# Designing a minibinder against ribonuclease E inhibitor RraB

The target is ribonuclease E inhibitor RraB from a Chloroflexota bacterium.

Target sequence: MGWLFRKKPAASGTAAMDSMVLGQLHKAGSDLAQPHEVDNFLYFPDETTARLAADRLRTSSNTVDVAPGAKGRDWCLKAVVVVIPTPQNIAEMRARMEAVAHALKGDYDGWGAPIVPKP

Starting binder sequence: MSEKRKFRVKVITGDKEYILEIDEEKLSDFVDKLLEEEKDEDEVELTIIFLDKEGNVLTRNIIREKRKKQ

In silico complex, binder last:
């Protein structure tokens, strides 16, 4: 018997969260004018779906890796994008990752970045 | 009157985990303090998991640094 569908909150709120984290990278010593290797993490229900997502992301990512998830029932895709981490570039990156995850019934988990000191 | 923006978060660094409901400026200071406390470690990885009111993950962010100490 169906009832109210639960939906993930709209992504419009994540811009503030991403902006806060970019500020933290800066405070920690990262030079945000430099390219960063930004890891993006997506999860899919099976290997076939994860590899389809990887194929879609490979043209816009430096590296893409697919591996079984830690619990063995899902599949993790890590897509590394080298980008100067402006708010706009991060928002465009997130939107692209979320679109692929949504299209293939996966989840976009978020992103991580190294501190890149000034040269 | 400005509205305070509060985040509900889980912050993870090393073997430490914190669950907080905290305004944005105080979260920024807390994270900065944690990164400073880990300054002498060879590798630092700090994860911020942003949560909604029901505890669902909105997004996850990771700050990582490899540090070489002489």
């Amino acid at each position: 018997m169906g009832w109210l569908f639960r939906k993930k909150p709209a992504a419009s709120g994540t811009a503030a969260m991403d902006s806060m984290v970019l500020g933290q990278l800066h405070k920690a010593g990262s030079d945000l004018a430099q390219p960063h290797e930004v890891d993006n993490f997506l999860y899919f229900p099976d290997e076939t779906t994860a590899r389809l997502a990887a194929d879609r992301l490979r043209t816009s990512s430096n590296t893409v890796d697919v591996a079984p998830g830690a619990k063995g029932r899902d599949w993790c895709l890590k897509a590394v994008v080298v980008v100067i981490p402006t708010p706009q570039n991060i928002a465009e990156m997130r939107a692209r990752m979320e679109a692929v995850a949504h299209a293939l019934k996966g989840d976009y988990d978020g992103w991580g970045a190294p501190i890149v000191p000034k040269p | 009157m400005s509205e305070k923006r509060k985040f509900r978060v889980k912050v993870i660094t090393g073997d430490k985990e914190y669950i907080l409901e905290i305004d944005e400026e105080k979260l920024s200071d807390f994270v900065d303090k944690l990164l400073e406390e880990e300054k002498d470690e060879d590798e630092v990885e700090l994860t911020i998991i942003f949560l909604d009111k029901e505890g669902n993950v909105l997004t996850r962010n990771i700050i990582r640094e490899k540090r070489k100490k002489q």

All structures and binding effects here are computed rather than measured, and they may be mistaken.

Variant 1. Predicted affinity for the binder mutation S28→D: compromised. In the starting design, this serine in helix 1 hydrogen-bonds to the target's Q24 and K27. Aspartate might seem a natural partner for a lysine, but the variant cannot be placed reliably on the target, so there are no new contacts to interpret. S28 stays.

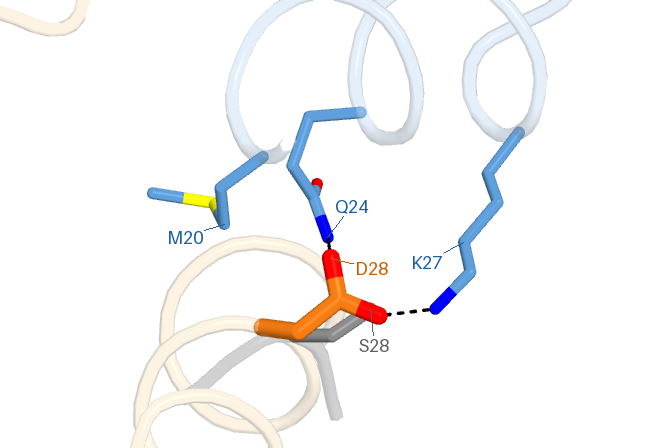
Binder S28→D near target M20, Q24 and K27, with the old side chain gray, the new one orange and target residues blue. Here and below, any dashes link polar atoms that lie close in one sampled model; some don't hold up in repeat predictions, and the text doesn't count them.

Variant 2. When introduced into this binder, E65→Y has essentially no effect on predicted binding. Glutamate and tyrosine both rest against the target's I115 from strand 4. The position seems to need only some side-chain surface, which either residue can supply. The starting design remains the best design so far.

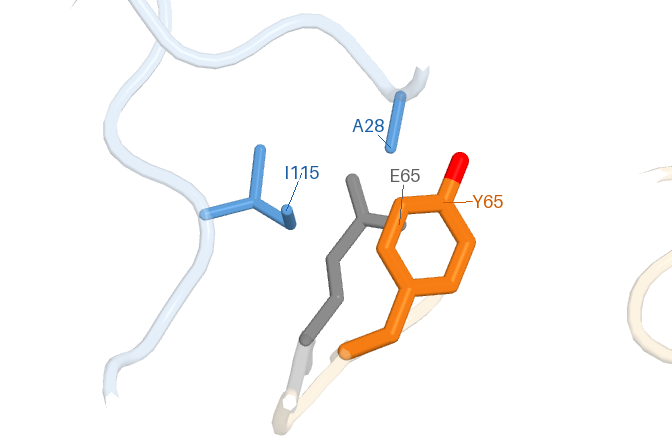
Binder E65→Y near target A28 and I115.

Variant 3. When you put R64→L into strand 4, predicted affinity roughly holds. Leucine gives up arginine's salt bridge with target D39 and its hydrogen bond to the backbone of target E37. It keeps the backbone hydrogen bonds to target A113 and I115 and the contact with P114, which suggests that these matter more than the charge. The mutation is not kept.

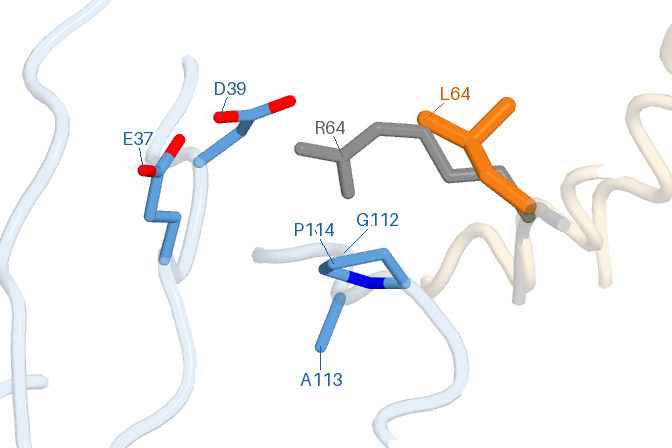
Binder R64→L near target E37, D39, A113 and P114.

Variant 4. Predicted affinity for T59→Q: greatly improved. In strand 4, threonine lies against target M17 and hydrogen-bonds to target R94. Glutamine does both and also hydrogen-bonds to target D18. Its longer side chain ends in an amide that can both donate and accept, which probably suits this pair of oppositely charged residues. Although binder S28 loses its bond to target K27, this becomes the best design so far.

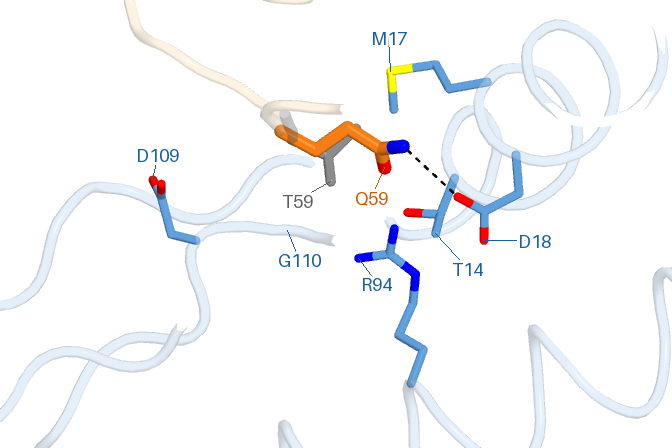
Binder T59→Q near target M17, D18 and R94.

Variant 5. When introduced together, S28→D and L58→I severely impair predicted binding. Binder D28 keeps a hydrogen bond to target Q24 and forms a salt bridge with target K27, while I58 in strand 4 adds target P9 to its contact with M17. However, binder D29 loses its own bridge to that lysine, and binder F7 leaves target M20. The aspartate is the likelier cause, given variant 1, perhaps because neighboring acids compete for the lysine. Both mutations are dropped.

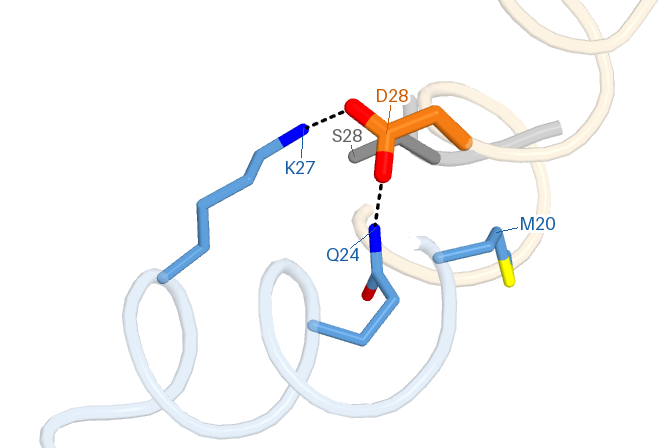
Binder S28→D near target M20, Q24 and K27.

Variant 6. When you put I12→K into strand 1, affinity is expected to stay about level. Neither side chain makes a lasting contact with the target, which probably explains the indifference. Elsewhere, binder F50 gains contact with target M20 and binder S28 loses its bond to target Q24, with no clear net effect. I12 stays.

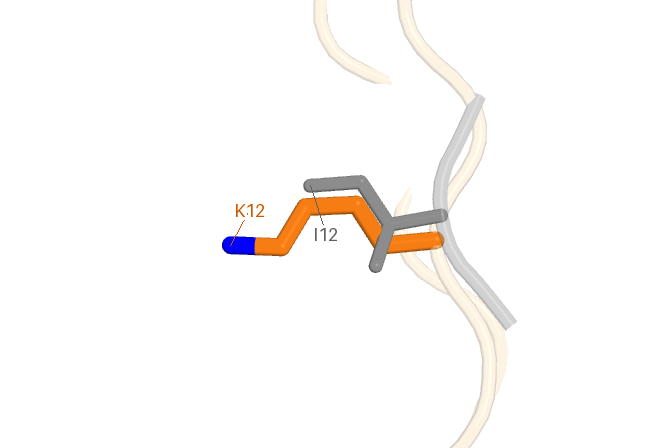
Binder I12→K, with no target residue close enough to be drawn.

Variant 7. Predicted affinity for L35→M with R64→K: essentially unaltered. In helix 1, leucine grazes target Q24 and A28, whereas methionine grazes A28 and I115. Lysine preserves arginine's salt bridge to target D39, its backbone bonds and its contact with P114. Both mutations conserve the side chain's character, and neither is carried forward.

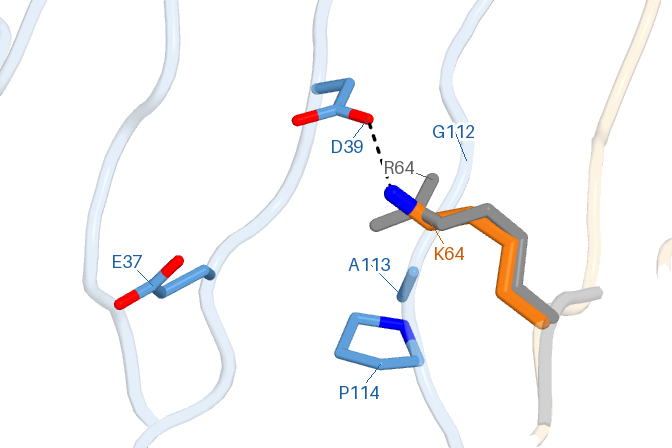
Binder R64→K near target E37, D39, A113 and P114.

Variant 8. When introduced into this binder, V31→F and I63→V impair predicted binding. In helix 1, phenylalanine adds target M20 to valine's contact with Q24. In strand 4, the shortened residue 63 still meets target L25 and I115 but no longer reaches Q24. The ring may crowd the interface, or the valine may leave a gap; this pairing cannot tell us which. Both are discarded.

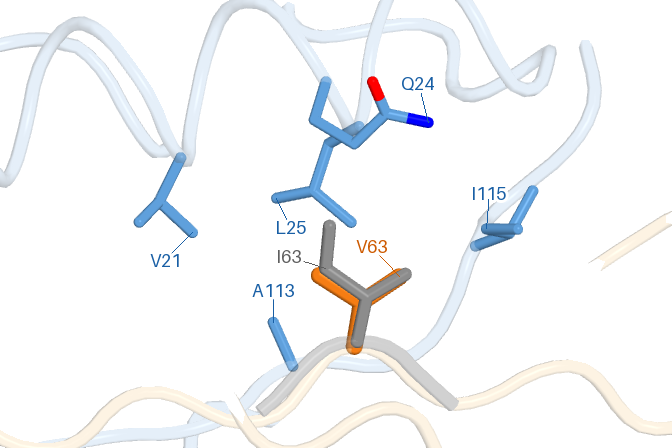
Binder I63→V near target V21, Q24, L25 and I115.

Variant 9. When you put L58→I into the binder alone, predicted affinity holds more or less steady. Either isomer offers a hydrophobic surface to target M17. This strengthens the inference that S28→D drove the loss in variant 5. The best design so far still carries only T59→Q.

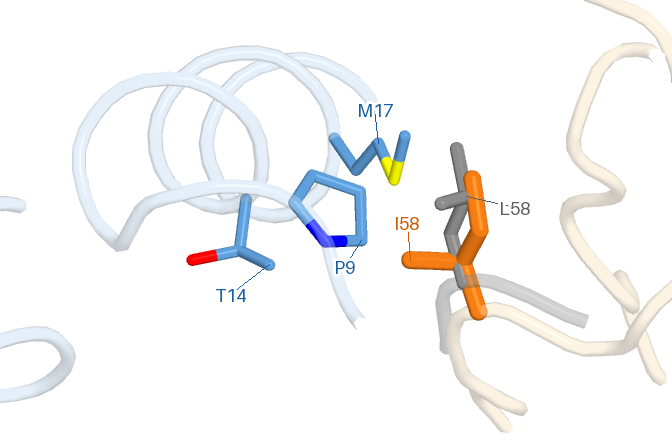
Binder L58→I near target P9, T14 and M17.

Variant 10. Predicted affinity for F50→M with I62→R: severely compromised. Binder F50, in strand 3, covers target M17 and V21. Binder I62 sits against target F41 while its backbone pairs with target W111 and A113. The variant has no dependable modelled arrangement on the target. Losing a ring or placing a charge in a nonpolar site could each be responsible, and neither mutation is kept.

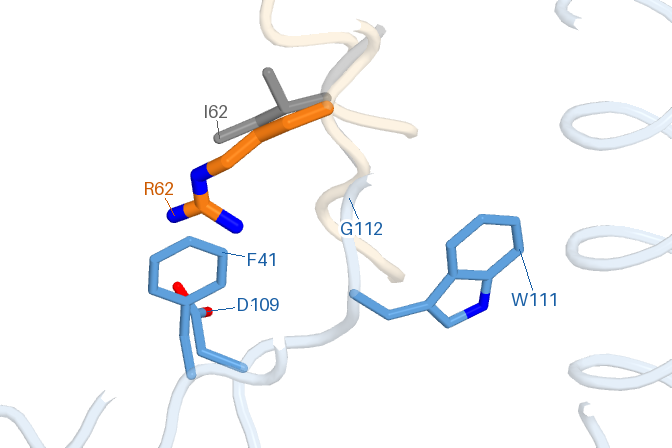
Binder I62→R near target F41, D109, W111 and G112.

Variant 11. When introduced together, F7→L and I62→L are predicted to impair binding greatly. Binder F7, in strand 1, spans target A16, M17 and M20, and I62 adjoins target F41. Again, how the variant would sit on the target is uncertain. Both replacements are hydrophobic, so shape may matter: leucine lacks both phenylalanine's broad face and isoleucine's strand-favoring branch near the backbone. Their effects cannot be separated, and both are dropped.

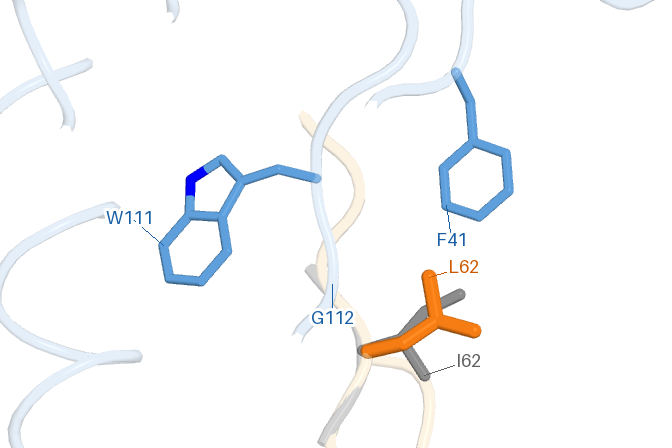
Binder I62→L near target F41, W111 and G112.

Variant 12. When you put F50→Q into the binder, predicted affinity falls sharply. Glutamine still touches target M17 but loses V21. The neighbors shift too: binder F7 leaves target M20, L58 leaves target M17, and Q59 loses its bond to target R94. New contacts from binder I48, Q59 and I62 do not compensate. The phenylalanine appears to organize a hydrophobic cluster, so its removal may also have contributed in variant 10. F50 stays.

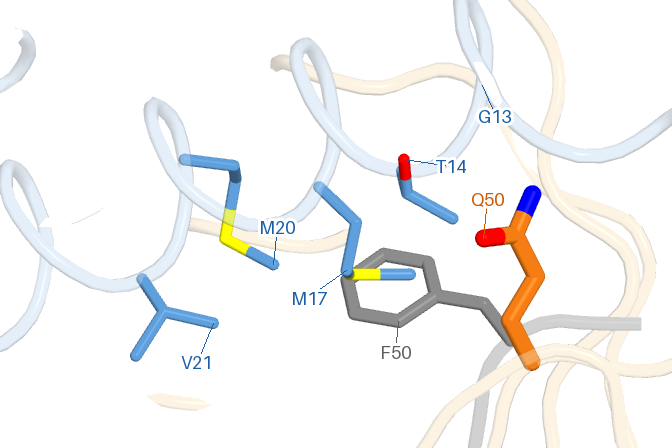
Binder F50→Q near target M17, M20 and V21.

Variant 13. Predicted affinity for Q59→Y: severely compromised. Glutamine links target D18 and R94 while lying against M17, whereas the tyrosine variant yields no trustworthy model of the complex. Considering threonine, glutamine and tyrosine together, length alone seems insufficient; the site probably suits a slim, flexible polar group better than a rigid ring. Q59 is retained.

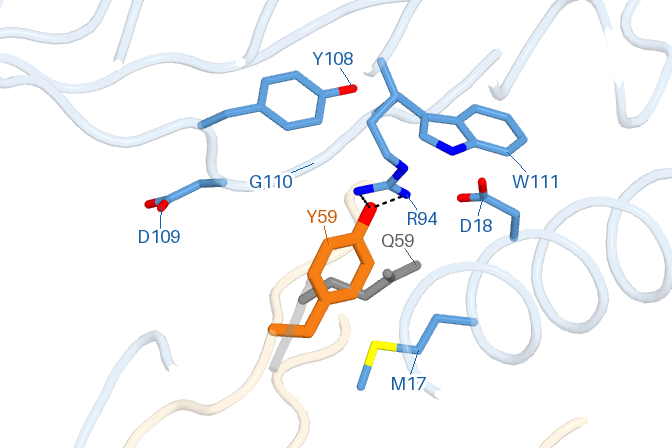
Binder Q59→Y near target M17, D18 and R94.

Variant 14. When introduced into this binder, V31→L and E65→R improve predicted binding. Leucine reaches target M20 as well as Q24, and arginine rests on target I115 as glutamate did. Binder S28 regains its bond to target K27, and binder I63 picks up target V21. Leucine may fill the space better, but phenylalanine also reached M20 in variant 8, and neither mutation is tested alone. Both join Q59 in the best design so far.

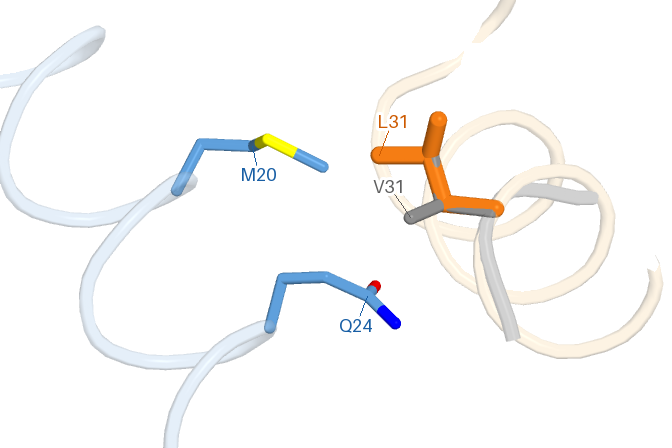
Binder V31→L near target M20 and Q24.

Variant 15. When you put D32→S into helix 1, predicted affinity rises. Aspartate leans against target K27 without forming a salt bridge, whereas serine hydrogen-bonds to target Q24. A small neutral hydroxyl plausibly fits better here, and it also thins the negative charge near binder D29. The mutation is added to the best design so far.

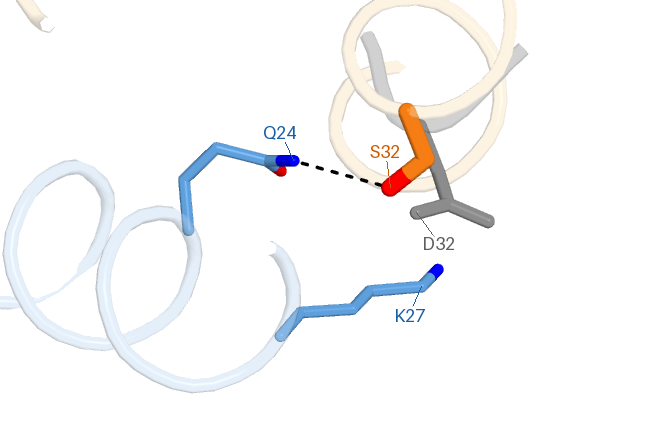
Binder D32→S near target Q24 and K27.

Variant 16. Predicted affinity for L35→A: compromised. Leucine only brushes target Q24 and A28, and alanine makes no lasting contact. Binder D29 also loses its salt bridge to target K27, and binder L31 loses target M20. Since methionine was tolerated in variant 7, a sizable hydrophobic residue here may help position helix 1. L35 stays.

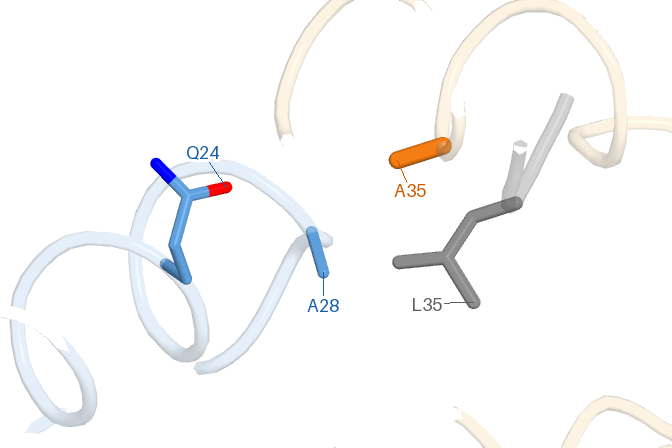
Binder L35→A near target Q24 and A28.

The best design overall is variant 15, which carries V31→L, D32→S, T59→Q and E65→R. Its interface is modelled with confidence, and it is predicted to bind far better than the starting design.

Final binder sequence: MSEKRKFRVKVITGDKEYILEIDEEKLSDFLSKLLEEEKDEDEVELTIIFLDKEGNVLQRNIIRRKRKKQ

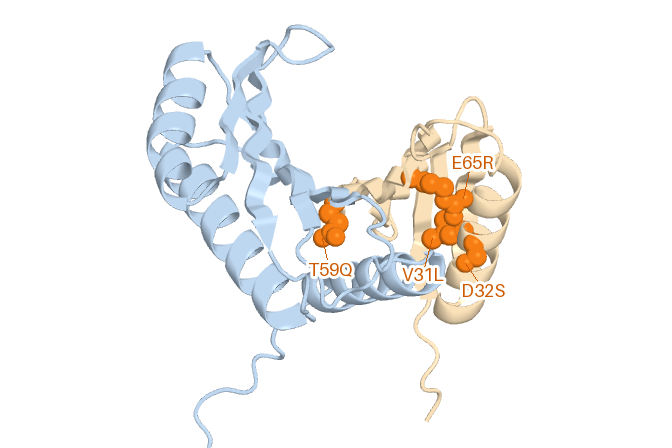
The final complex, with the target pale blue, the binder pale orange and side chains that differ from the start as orange spheres.

The predictions favor a binder that pairs a strand with the target while covering the neighboring helix. The backbones of binder R60, I62 and R64 hydrogen-bond to target D109, W111, A113 and I115. Binder I62 meets target F41, and I63 meets V21, Q24, L25 and I115. Both isoleucines are best kept, although they were only changed alongside other residues. Positions 64 and 65 appear more permissive.

Over target M17, M20 and V21, the predictions favor a hydrophobic cover: phenylalanine at binder position 50 and probably 7, leucine or isoleucine at 58, and leucine at 31, which was favored together with R65. Glutamine at 59, linking target D18 and R94, gives the largest predicted gain. Near target Q24 and K27, serines at binder 28 and 32 are preferred, with D29 supplying the salt bridge and a large hydrophobic residue at 35 lending support. The changes to avoid, on these predictions, are aspartate at 28, alanine at 35, glutamine at 50 and tyrosine at 59.